The target is bacterial CMP-N,N'-diacetyllegionaminic acid synthase.

Target sequence: MPGKVNAFIFARGGSKGLPRKNILPIAGHPLVAHSIKIAQQISCIKDIFVSTDCSEIGTIAQSYGAKVIWRPEELADDDAPEWLAWQHAIKNVYENYGEFDIFVSLPPTSPCRIVDDVLDCIKELENCNDMVFAITESKRNPWFNMVKYEGSKVKLINSSQSITRRQDAPKCFDITTVAYAAKCSYIVQSNSIWDGSVGVTQVPEERAIDIDSEFDFKIAKFLIESRSFDNLLTL

Starting minibinder: MNKLAELWPLFNEENYEAFFDARAYLDDDEEFKEKLKEILKSAEYEASDEEVDEYVSDAREILRDQEKNGFKIKRKRR

Modelled complex:
């Protein structure tokens, strides 16, 4: 039932929160390599592409068996819309490798994902969705404990007199960078993730870590290494 | 998978920097090989001469492919 699937890893050389994060070693491999290695374990993924502006990231990606899409400078800065980078990658693959049906994005910043997290996103596309991404239950709530500044004062993001306890508020979820899956035609023809039918899959928070800072990197490292230790203890 | 990938788990940050700085010698077979031997020694990895030649060959293949796609590597010559 699923068509041809390709995986994409978008990894630029620059990073504000953690310099050169995509090549920093974690659990014995460069950060970016963890996304490549997960994709290699998924038999329905035909090819693995890394979109980058950085020769070093490209070298590492090629050595792990990924193909490189050289990202134009205007799509590699902090302000570049990710959607445009996705469209560029799909068009590049169509021109150079052939058409395919399902786009999978595996950001390097979520090294704690497992194979089933990706397969679940691909499978959920079959429920009449154009786009699927992984979510995790949020620890914060805009009706209860999230605030915004309005001038020098703060207010709840969403106010309601009927919501005074956490259980009174609607459940909220975080969008994660664990995995994205989408129809290629949807990405090419639309202007944003929200232009079509969006499905979700759920992942536990320990697989949903998104690395932006050194603090996040330490947490991700601990979680990956703890996984190996726990496996030894569960005989 | 390219044999070069076997080296990344062995490298610390200094080894990575030295490896990518050695790209300046890409056109000099003997100097590039000597730089890679120094890096492997620093990483405490013992490799046969044949293994080093394979790593050199894989690295040059990747880096020359990148040049064909518009990336320019600043070169040095002795």
């Amino acid at each position: 039932m699923p068509g041809k699937v390709n995986a994409f890893i978008f990894a630029r050389g620059g990073s504000k929160g953690l310099p050169r994060k995509n090549i920093l070693p974690i659990a014995g491999h460069p950060l970016v390599a963890h996304s490549i290695k997960i994709a290699q374990q998924i038999s329905c993924i035909k090819d693995i592409f890394v979109s980058t502006d950085c020769s070093e990231i490209g070298t590492i990606a090629q050595s792990y068996g990924a193909k490189v899409i050289w990202r134009p400078e205007e799509l590699a800065d902090d302000d570049a819309p990710e959607w445009l980078a996705w469209q560029h990658a799909i068009k590049n693959v169509y021109e150079n490798y052939g058409e395919f049906d399902i786009f999978v994005s595996l950001p390097p910043t979520s090294p704690c994902r497992i194979v089933d997290d990706v397969l679940d996103c691909i499978k959920e596309l079959e429920n009449c969705n154009d786009m699927v991404f992984a979510i995790t239950e949020s620890k914060r709530n805009p009706w209860f404990n999230m605030v915004k500044y309005e001038g020098s004062k703060v207010k709840l993001i969403n106010s309601s007199q009927s919501i005074t306890r956490r259980q009174d508020a609607p459940k909220c979820f975080d969008i994660t960078t664990v995995a994205y899956a989408a129809k290629c035609s949807y990405i090419v023809q639309s202007n944003s993730i929200w232009d079509g039918s969006v499905g979700v899959t759920q992942v536990p928070e320990e697989r949903a870590i998104d690395i932006d800072s050194e603090f996040d990197f330490k947490i991700a490292k601990f979680l990956i290494e703890s996984r190996s230790f726990d496996n030894l203890l569960t005989l | 998978m390219n044999k070069l990938a076997e080296l990344w788990p062995l490298f610390n940050e200094e080894n990575y920097e030295a490896f990518f700085d050695a790209r300046a010698y890409l056109d000099d077979d003997e100097e590039f090989k000597e730089k890679l031997k120094e890096i492997l020694k620093s990483a405490e990895y013992e490799a046969s001469d044949e293994e080093v030649d394979e790593y050199v060959s894989d690295a040059r293949e990747i880096l020359r492919d990148q040049e064909k796609n518009g990336f320019k590597i600043k070169r040095k010559r002795r």

All structures and binding outcomes here are computed predictions, and none has been checked by experiment.

## Step 1: The binder's far end

What do E13Q, D65N, N69G and F71L do together? The binder's D65 hydrogen-bonds to target Q62 and F71 rests on target S55, while E13 and N69 make only glancing contact.

Predicted binding is much weaker. L71 still meets target S55, but N65 loses its hydrogen bond, and binder R23 loses a salt bridge to target E56. Those polar losses may explain the drop.

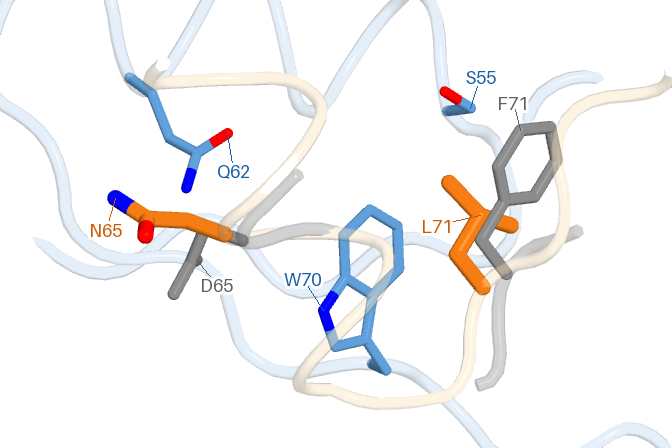
F71L and D65N near target S55, Q62 and W70, with old side chains gray, new ones orange and target residues blue. Each close-up shows one of several predicted models, with close polar atoms joined by dashes; the description keeps to bonds found in a majority of the models.

## Step 2: Two small hydroxyls

How does the starting design take N2T and W8S? N2 shares a backbone hydrogen bond with target S63. W8 also bonds to that serine and spreads over target P30, T59, I60 and Y64.

The pair greatly weakens predicted binding. T2 keeps the backbone bond, but S8 holds only target Y64. Serine is probably too small to cover this partly hydrophobic patch.

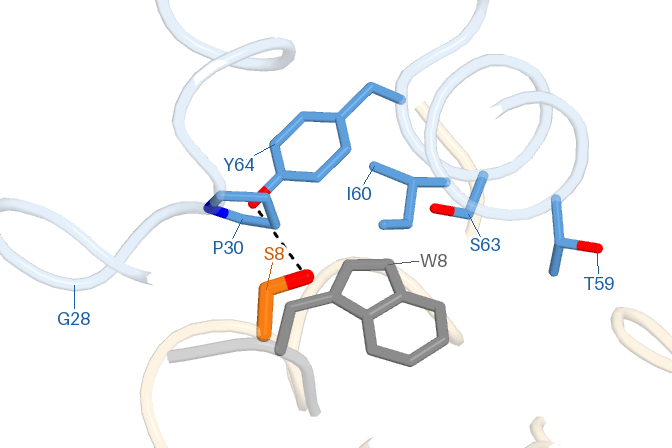
W8S with target P30, T59, I60, S63 and Y64.

## Step 3: Arginine at position 8

What if N2T comes with W8R, E13L and N69Q? This again replaces the ring over target P30 and I60, plus two residues that graze target L24 and W70.

Predicted binding is far weaker, and the binder cannot be placed reliably. A charge on a hydrophobic patch is a plausible cause, though four replacements share the result.

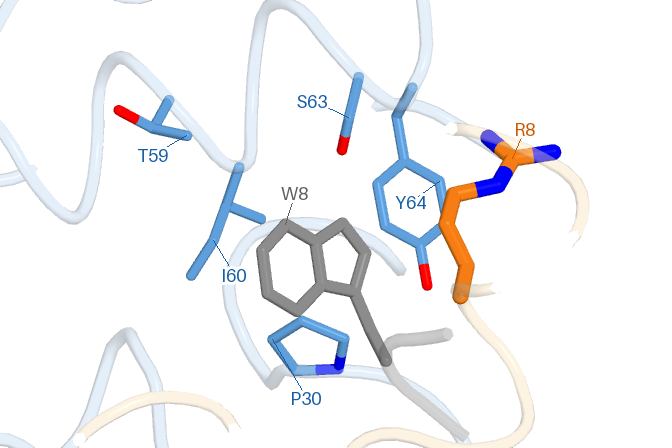
W8R with target P30, I60, S63 and Y64.

## Step 4: Larger rings and an acid

What comes of L4F, Y16W, I62E and F71L? L4 hardly reaches the target, Y16 sits on target P30, I62 lies across target T59, Q62 and S63, and F71 meets target S55.

The result is much weaker predicted binding. W16 and L71 gain contacts, but E62 nearly disengages and binder N2 loses its backbone bond. Losing isoleucine's nonpolar packing may outweigh the gains.

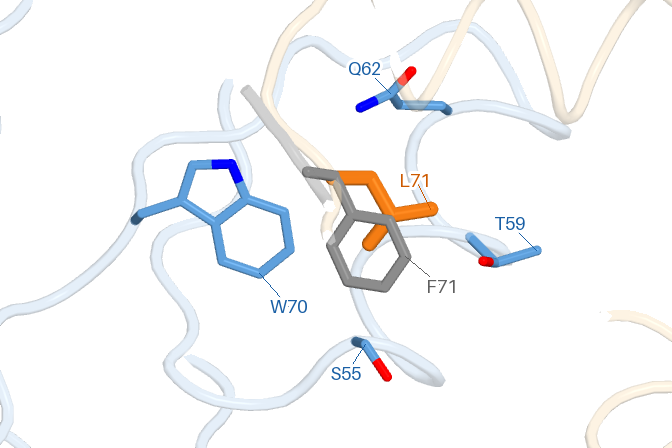
F71L near target S55, T59, Q62 and W70, with the old binder overlaid on the new pose.

## Step 5: Glutamate at position 66

How do L4A, P9D, F20Y and Q66E fare? L4 is peripheral, P9 touches target G28, and F20 covers target E56 and T59. Q66 hydrogen-bonds to target S55, T59 and Q62.

Predicted binding weakens sharply, leaving no dependable arrangement to inspect. Glutamate lacks glutamine's hydrogen-bond donor, which could break that network, but the other replacements may contribute.

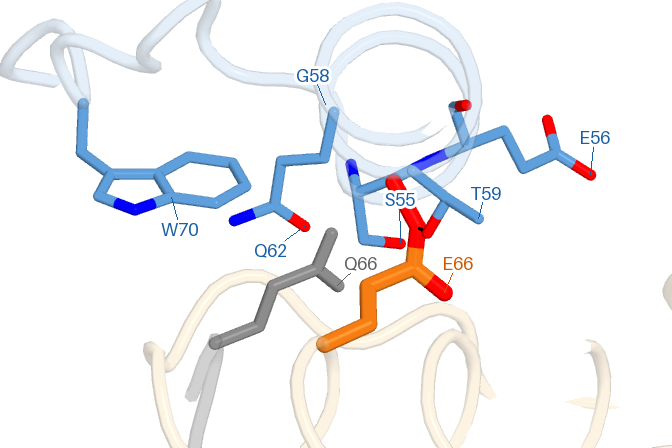
Q66E with target S55, T59, Q62 and W70.

## Step 6: Lysine at position 66

What about L4V, E13D, D65T and Q66K? L4 and E13 only brush the target, whereas D65 and Q66 both hydrogen-bond to target Q62.

Here too predicted binding is much weaker and the placement uncertain. Like glutamate, lysine cannot both donate and accept hydrogen bonds through its side chain, so the amide may matter.

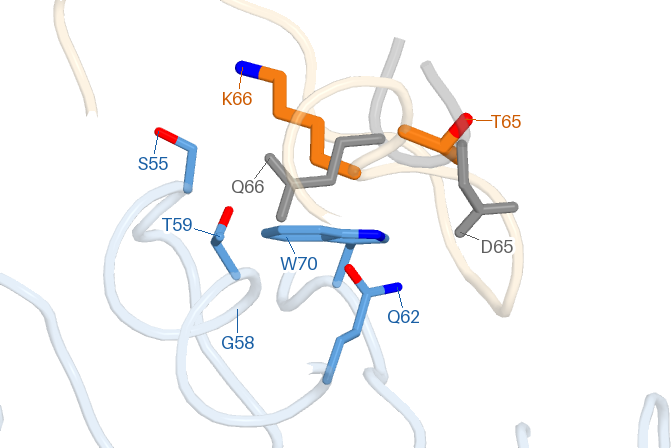
Q66K and D65T with target S55, T59, Q62 and W70.

## Step 7: Phenylalanine at position 8

What happens with W8F and A43V? W8 spans target P30, T59, I60, S63 and Y64, while A43, in the binder's third helix, has no lasting target contact.

Predicted binding is stronger, and both replacements carry forward. F8 keeps to target P30 and I60. Binder Y16 now packs against target I23 and bonds to its backbone, although binder R23 loses its salt bridge. The smaller ring may preserve hydrophobic cover while letting the second helix settle, but A43V could also play a part.

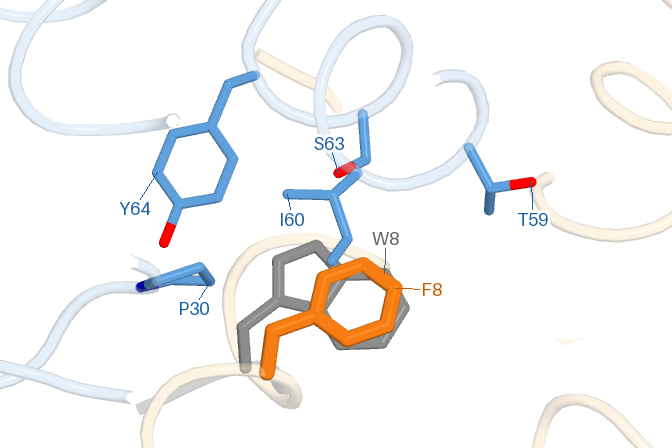
W8F beside target P30, T59, I60, S63 and Y64.

## Step 8: Replacing two phenylalanines

How does the best design so far respond to F8E and F71M? F8 covers target P30 and I60, and F71 lies by target S55.

It gives far weaker predicted binding, with no trustworthy bound structure. Together with the serine and arginine variants, this suggests that position 8 needs a hydrophobic side chain.

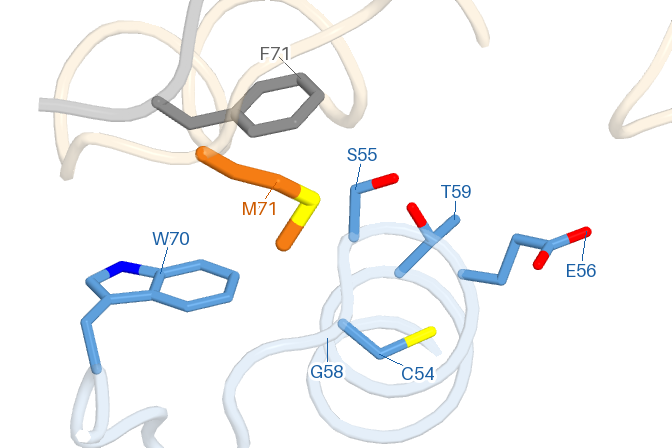
F71M with target C54, S55 and W70.

## Step 9: Positions 4 and 69

What do L4Y and N69M bring? L4 skims target S63, and N69 now leans on target W70.

They make predicted binding weaker. Y4 reaches target T59, but M69 only grazes target W70, and binder Y16 loses its bond to the target backbone. The added bulk may shift how the binder sits.

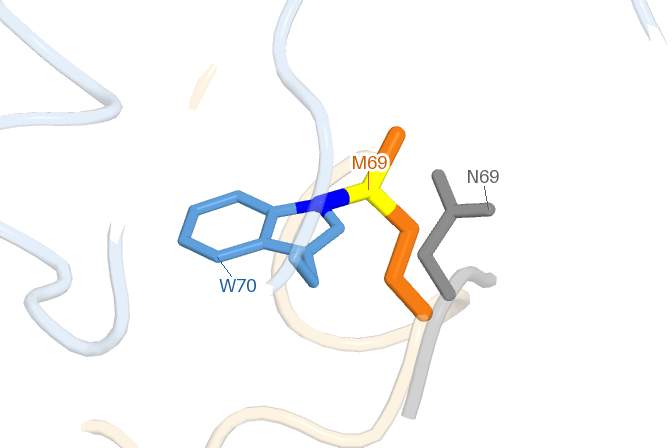
N69M beside target W70.

## Step 10: Positions 17 and 20

What follows from E17Q and F20Y? E17 is just within reach of target R20, and F20 presses on target E56 and T59.

Predicted binding becomes much weaker, even though Y20 hydrogen-bonds to target S55 and T59. Binder F8 leaves target P30, and binder Y16 and R23 lose hydrogen bonds. Accommodating the hydroxyl may disturb better contacts elsewhere.

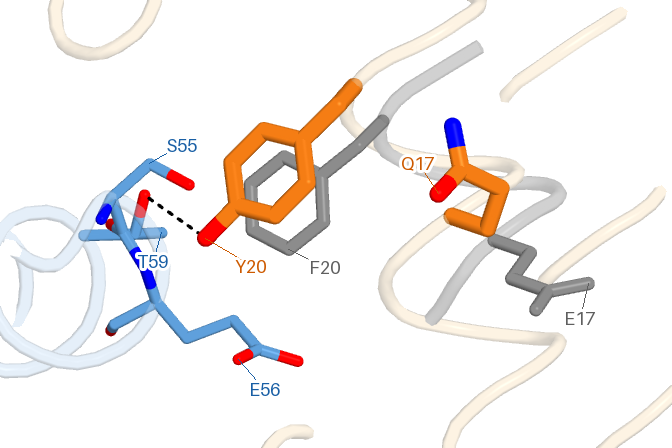
F20Y and E17Q with target S55, E56 and T59, the old binder overlaid on the new pose.

## Step 11: Neighbors in the second helix

What is the effect of R23M and A24F? R23 hydrogen-bonds to target S55 and T59, while A24 makes no regular contact.

Stronger predicted binding makes this the best design so far. M23 lies against target T59 and F24 against target S55, while binder F71 gains target W70. Broader nonpolar packing seems to repay the lost hydrogen bonds, including one from binder Q66 to target S55.

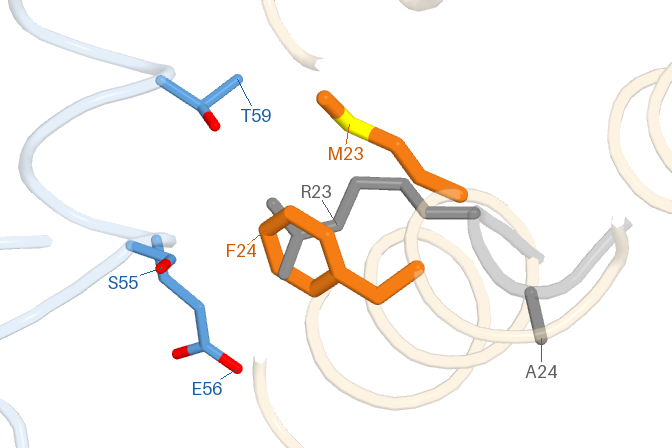
R23M and A24F beside target S55, E56 and T59.

## Step 12: Serine and glycine

Where do A5S and F20G lead? A5 nestles against target S63 and Y64, and F20 now covers target E56, T59 and I60.

They lead to much weaker predicted binding. S5 keeps alanine's partners, while G20 loses almost everything. Glycine is the likelier cause, since it removes the ring and tends to destabilize helices.

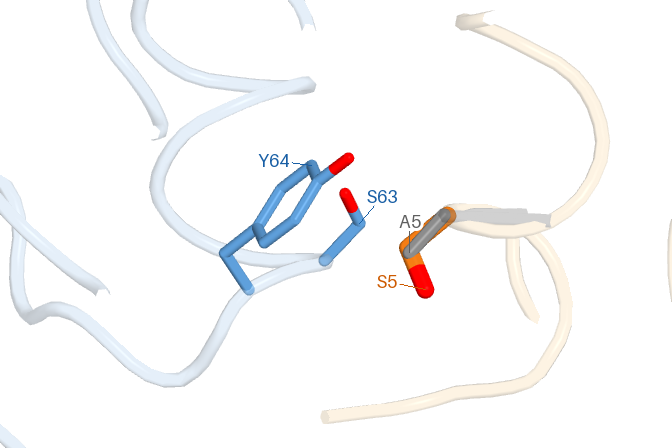
A5S beside target S63 and Y64.

## Step 13: Positions 2 and 49

Do N2T and D49E matter? N2 has its backbone bond to target S63, and D49 has no stable target partner.

Predicted binding is about the same, and neither is kept. T2 retains that bond and adds another to the same serine. This suggests that N2T was not the main problem in steps 2 and 3.

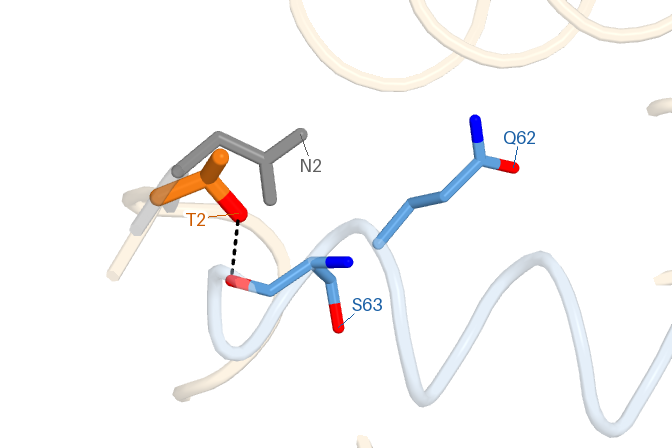
N2T beside target Q62 and S63.

## Step 14: The start of the second helix

How do E13L, N15H, E17D and Y45K work out? E13 touches target L24 and E17 grazes target R20. N15 and Y45 make no consistent contact.

Predicted binding comes out stronger, and all four join the best design so far. L13 packs against target R20, I23 and L24. D17 forms a salt bridge with target R20, despite sitting near the like-charged target E56. Engaging that arginine probably helps, though no replacement is tested alone.

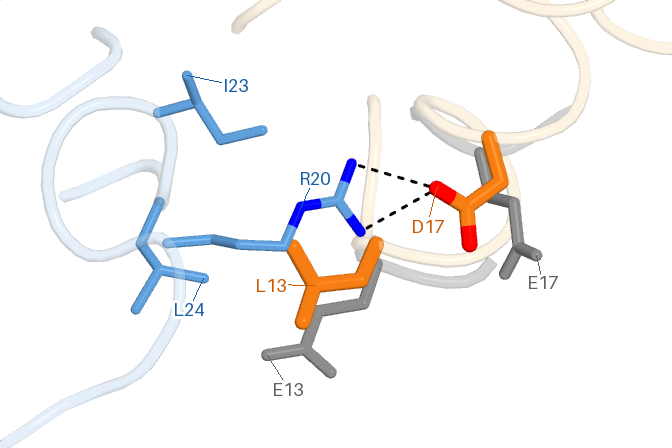
E13L and E17D beside target R20, I23 and L24.

## Step 15: Aspartate at position 13

What changes with L13D and N69I? L13 lies on target R20, I23 and L24, while N69 only brushes target W70.

Predicted binding holds roughly level, so the pair is not adopted. D13 makes a salt bridge and a backbone hydrogen bond with target R20, and I69 stays marginal. Polar contacts apparently can stand in for leucine's packing here.

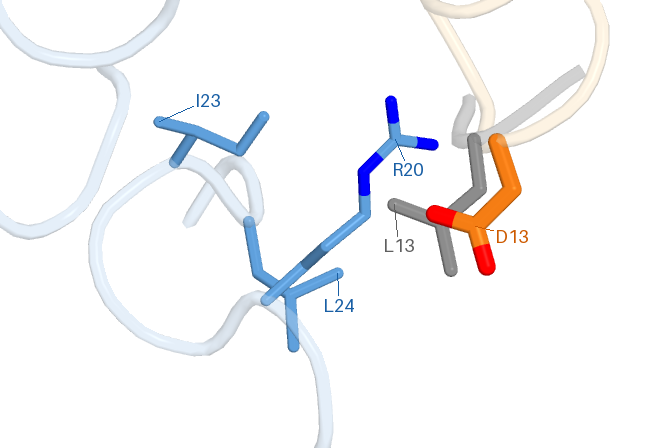
L13D beside target R20, I23 and L24.

## Step 16: Isoleucine at position 17

What do L4T and D17I do? L4 sits at the fringe by target S63, and D17 pairs with target R20.

Predicted binding is far weaker. T4 remains peripheral, and I17 touches the arginine without pairing with its charge. The missing salt bridge is a likely cause, along with binder Y16's lost bond to target I23.

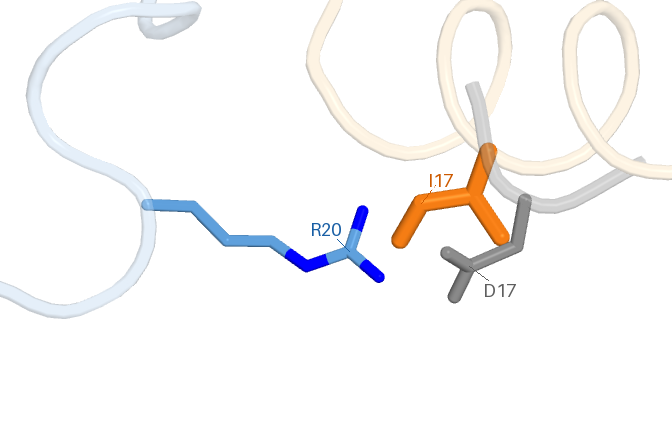
D17I beside target R20.

## Step 17: Two nonpolar replacements

How do A5L and I73V compare? A5 fits against target S63 and Y64, and I73 scarcely reaches target S55.

This version has weaker predicted binding. Both positions keep their partners, and binder F71 loses target C54. The contacts offer no clear explanation.

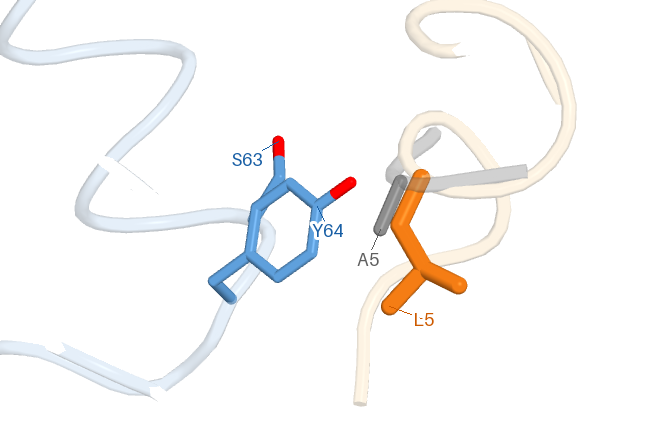
A5L beside target S63 and Y64.

## Step 18: Positions 9 and 16

What results from P9Y and Y16W? P9 rests on target G28 and H29. Y16 packs against target I23 and I60 and bonds to the former's backbone.

Predicted binding turns out much weaker. Y9 loses target H29, while W16 keeps its contacts and adds target P30. Such modest changes do not account for so large a drop.

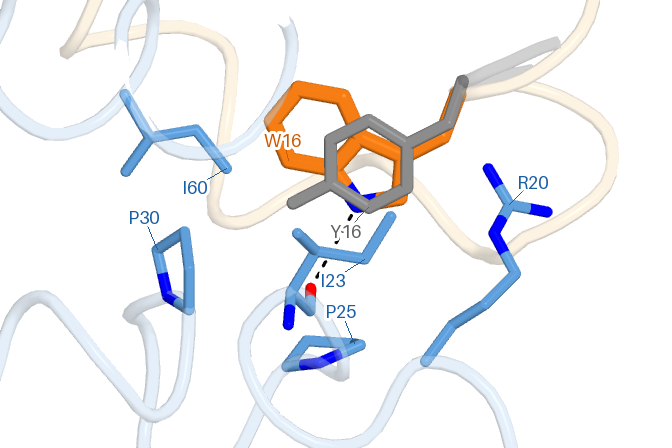
Y16W with target I23, P25, P30 and I60.

## What this target wants

The best design overall comes from step 14, with far stronger predicted binding than the start. It carries W8F, E13L, N15H, E17D, R23M, A24F, A43V and Y45K.

Final sequence: MNKLAELFPLFNLEHYDAFFDAMFYLDDDEEFKEKLKEILKSVEKEASDEEVDEYVSDAREILRDQEKNGFKIKRKRR

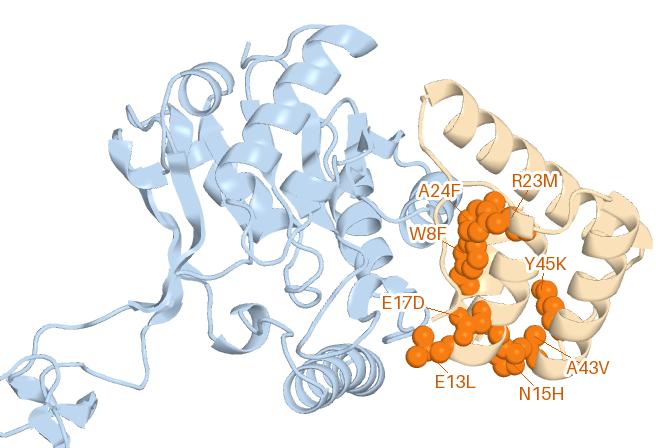
The final complex, with the target pale blue, the binder pale orange and side chains that differ from the start as orange spheres.

The predictions favor a hydrophobic binder face: F8 on target P30 and I60, F20, M23 and I62 around target T59, and F24 and F71 around target S55. They also favor keeping the compact A5 by target S63 and Y64, and P9 by target G28 and H29.

The preferred polar contacts are specific. Binder N2 bonds through its backbone to target S63, Y16 bonds to the backbone of target I23, and an acidic D17 pairs with target R20. D65 holds target Q62, while the amide of Q66 links target S55, T59 and Q62. Position 2 tolerates threonine, and position 13 takes leucine or aspartate.

Designs fare worse in prediction with a small or charged residue at binder position 8, tryptophan at 16, glycine or tyrosine at 20, a charge at 62 or 66, or no acid at 17 or 65. Every replacement comes with others, so each of these preferences is an inference.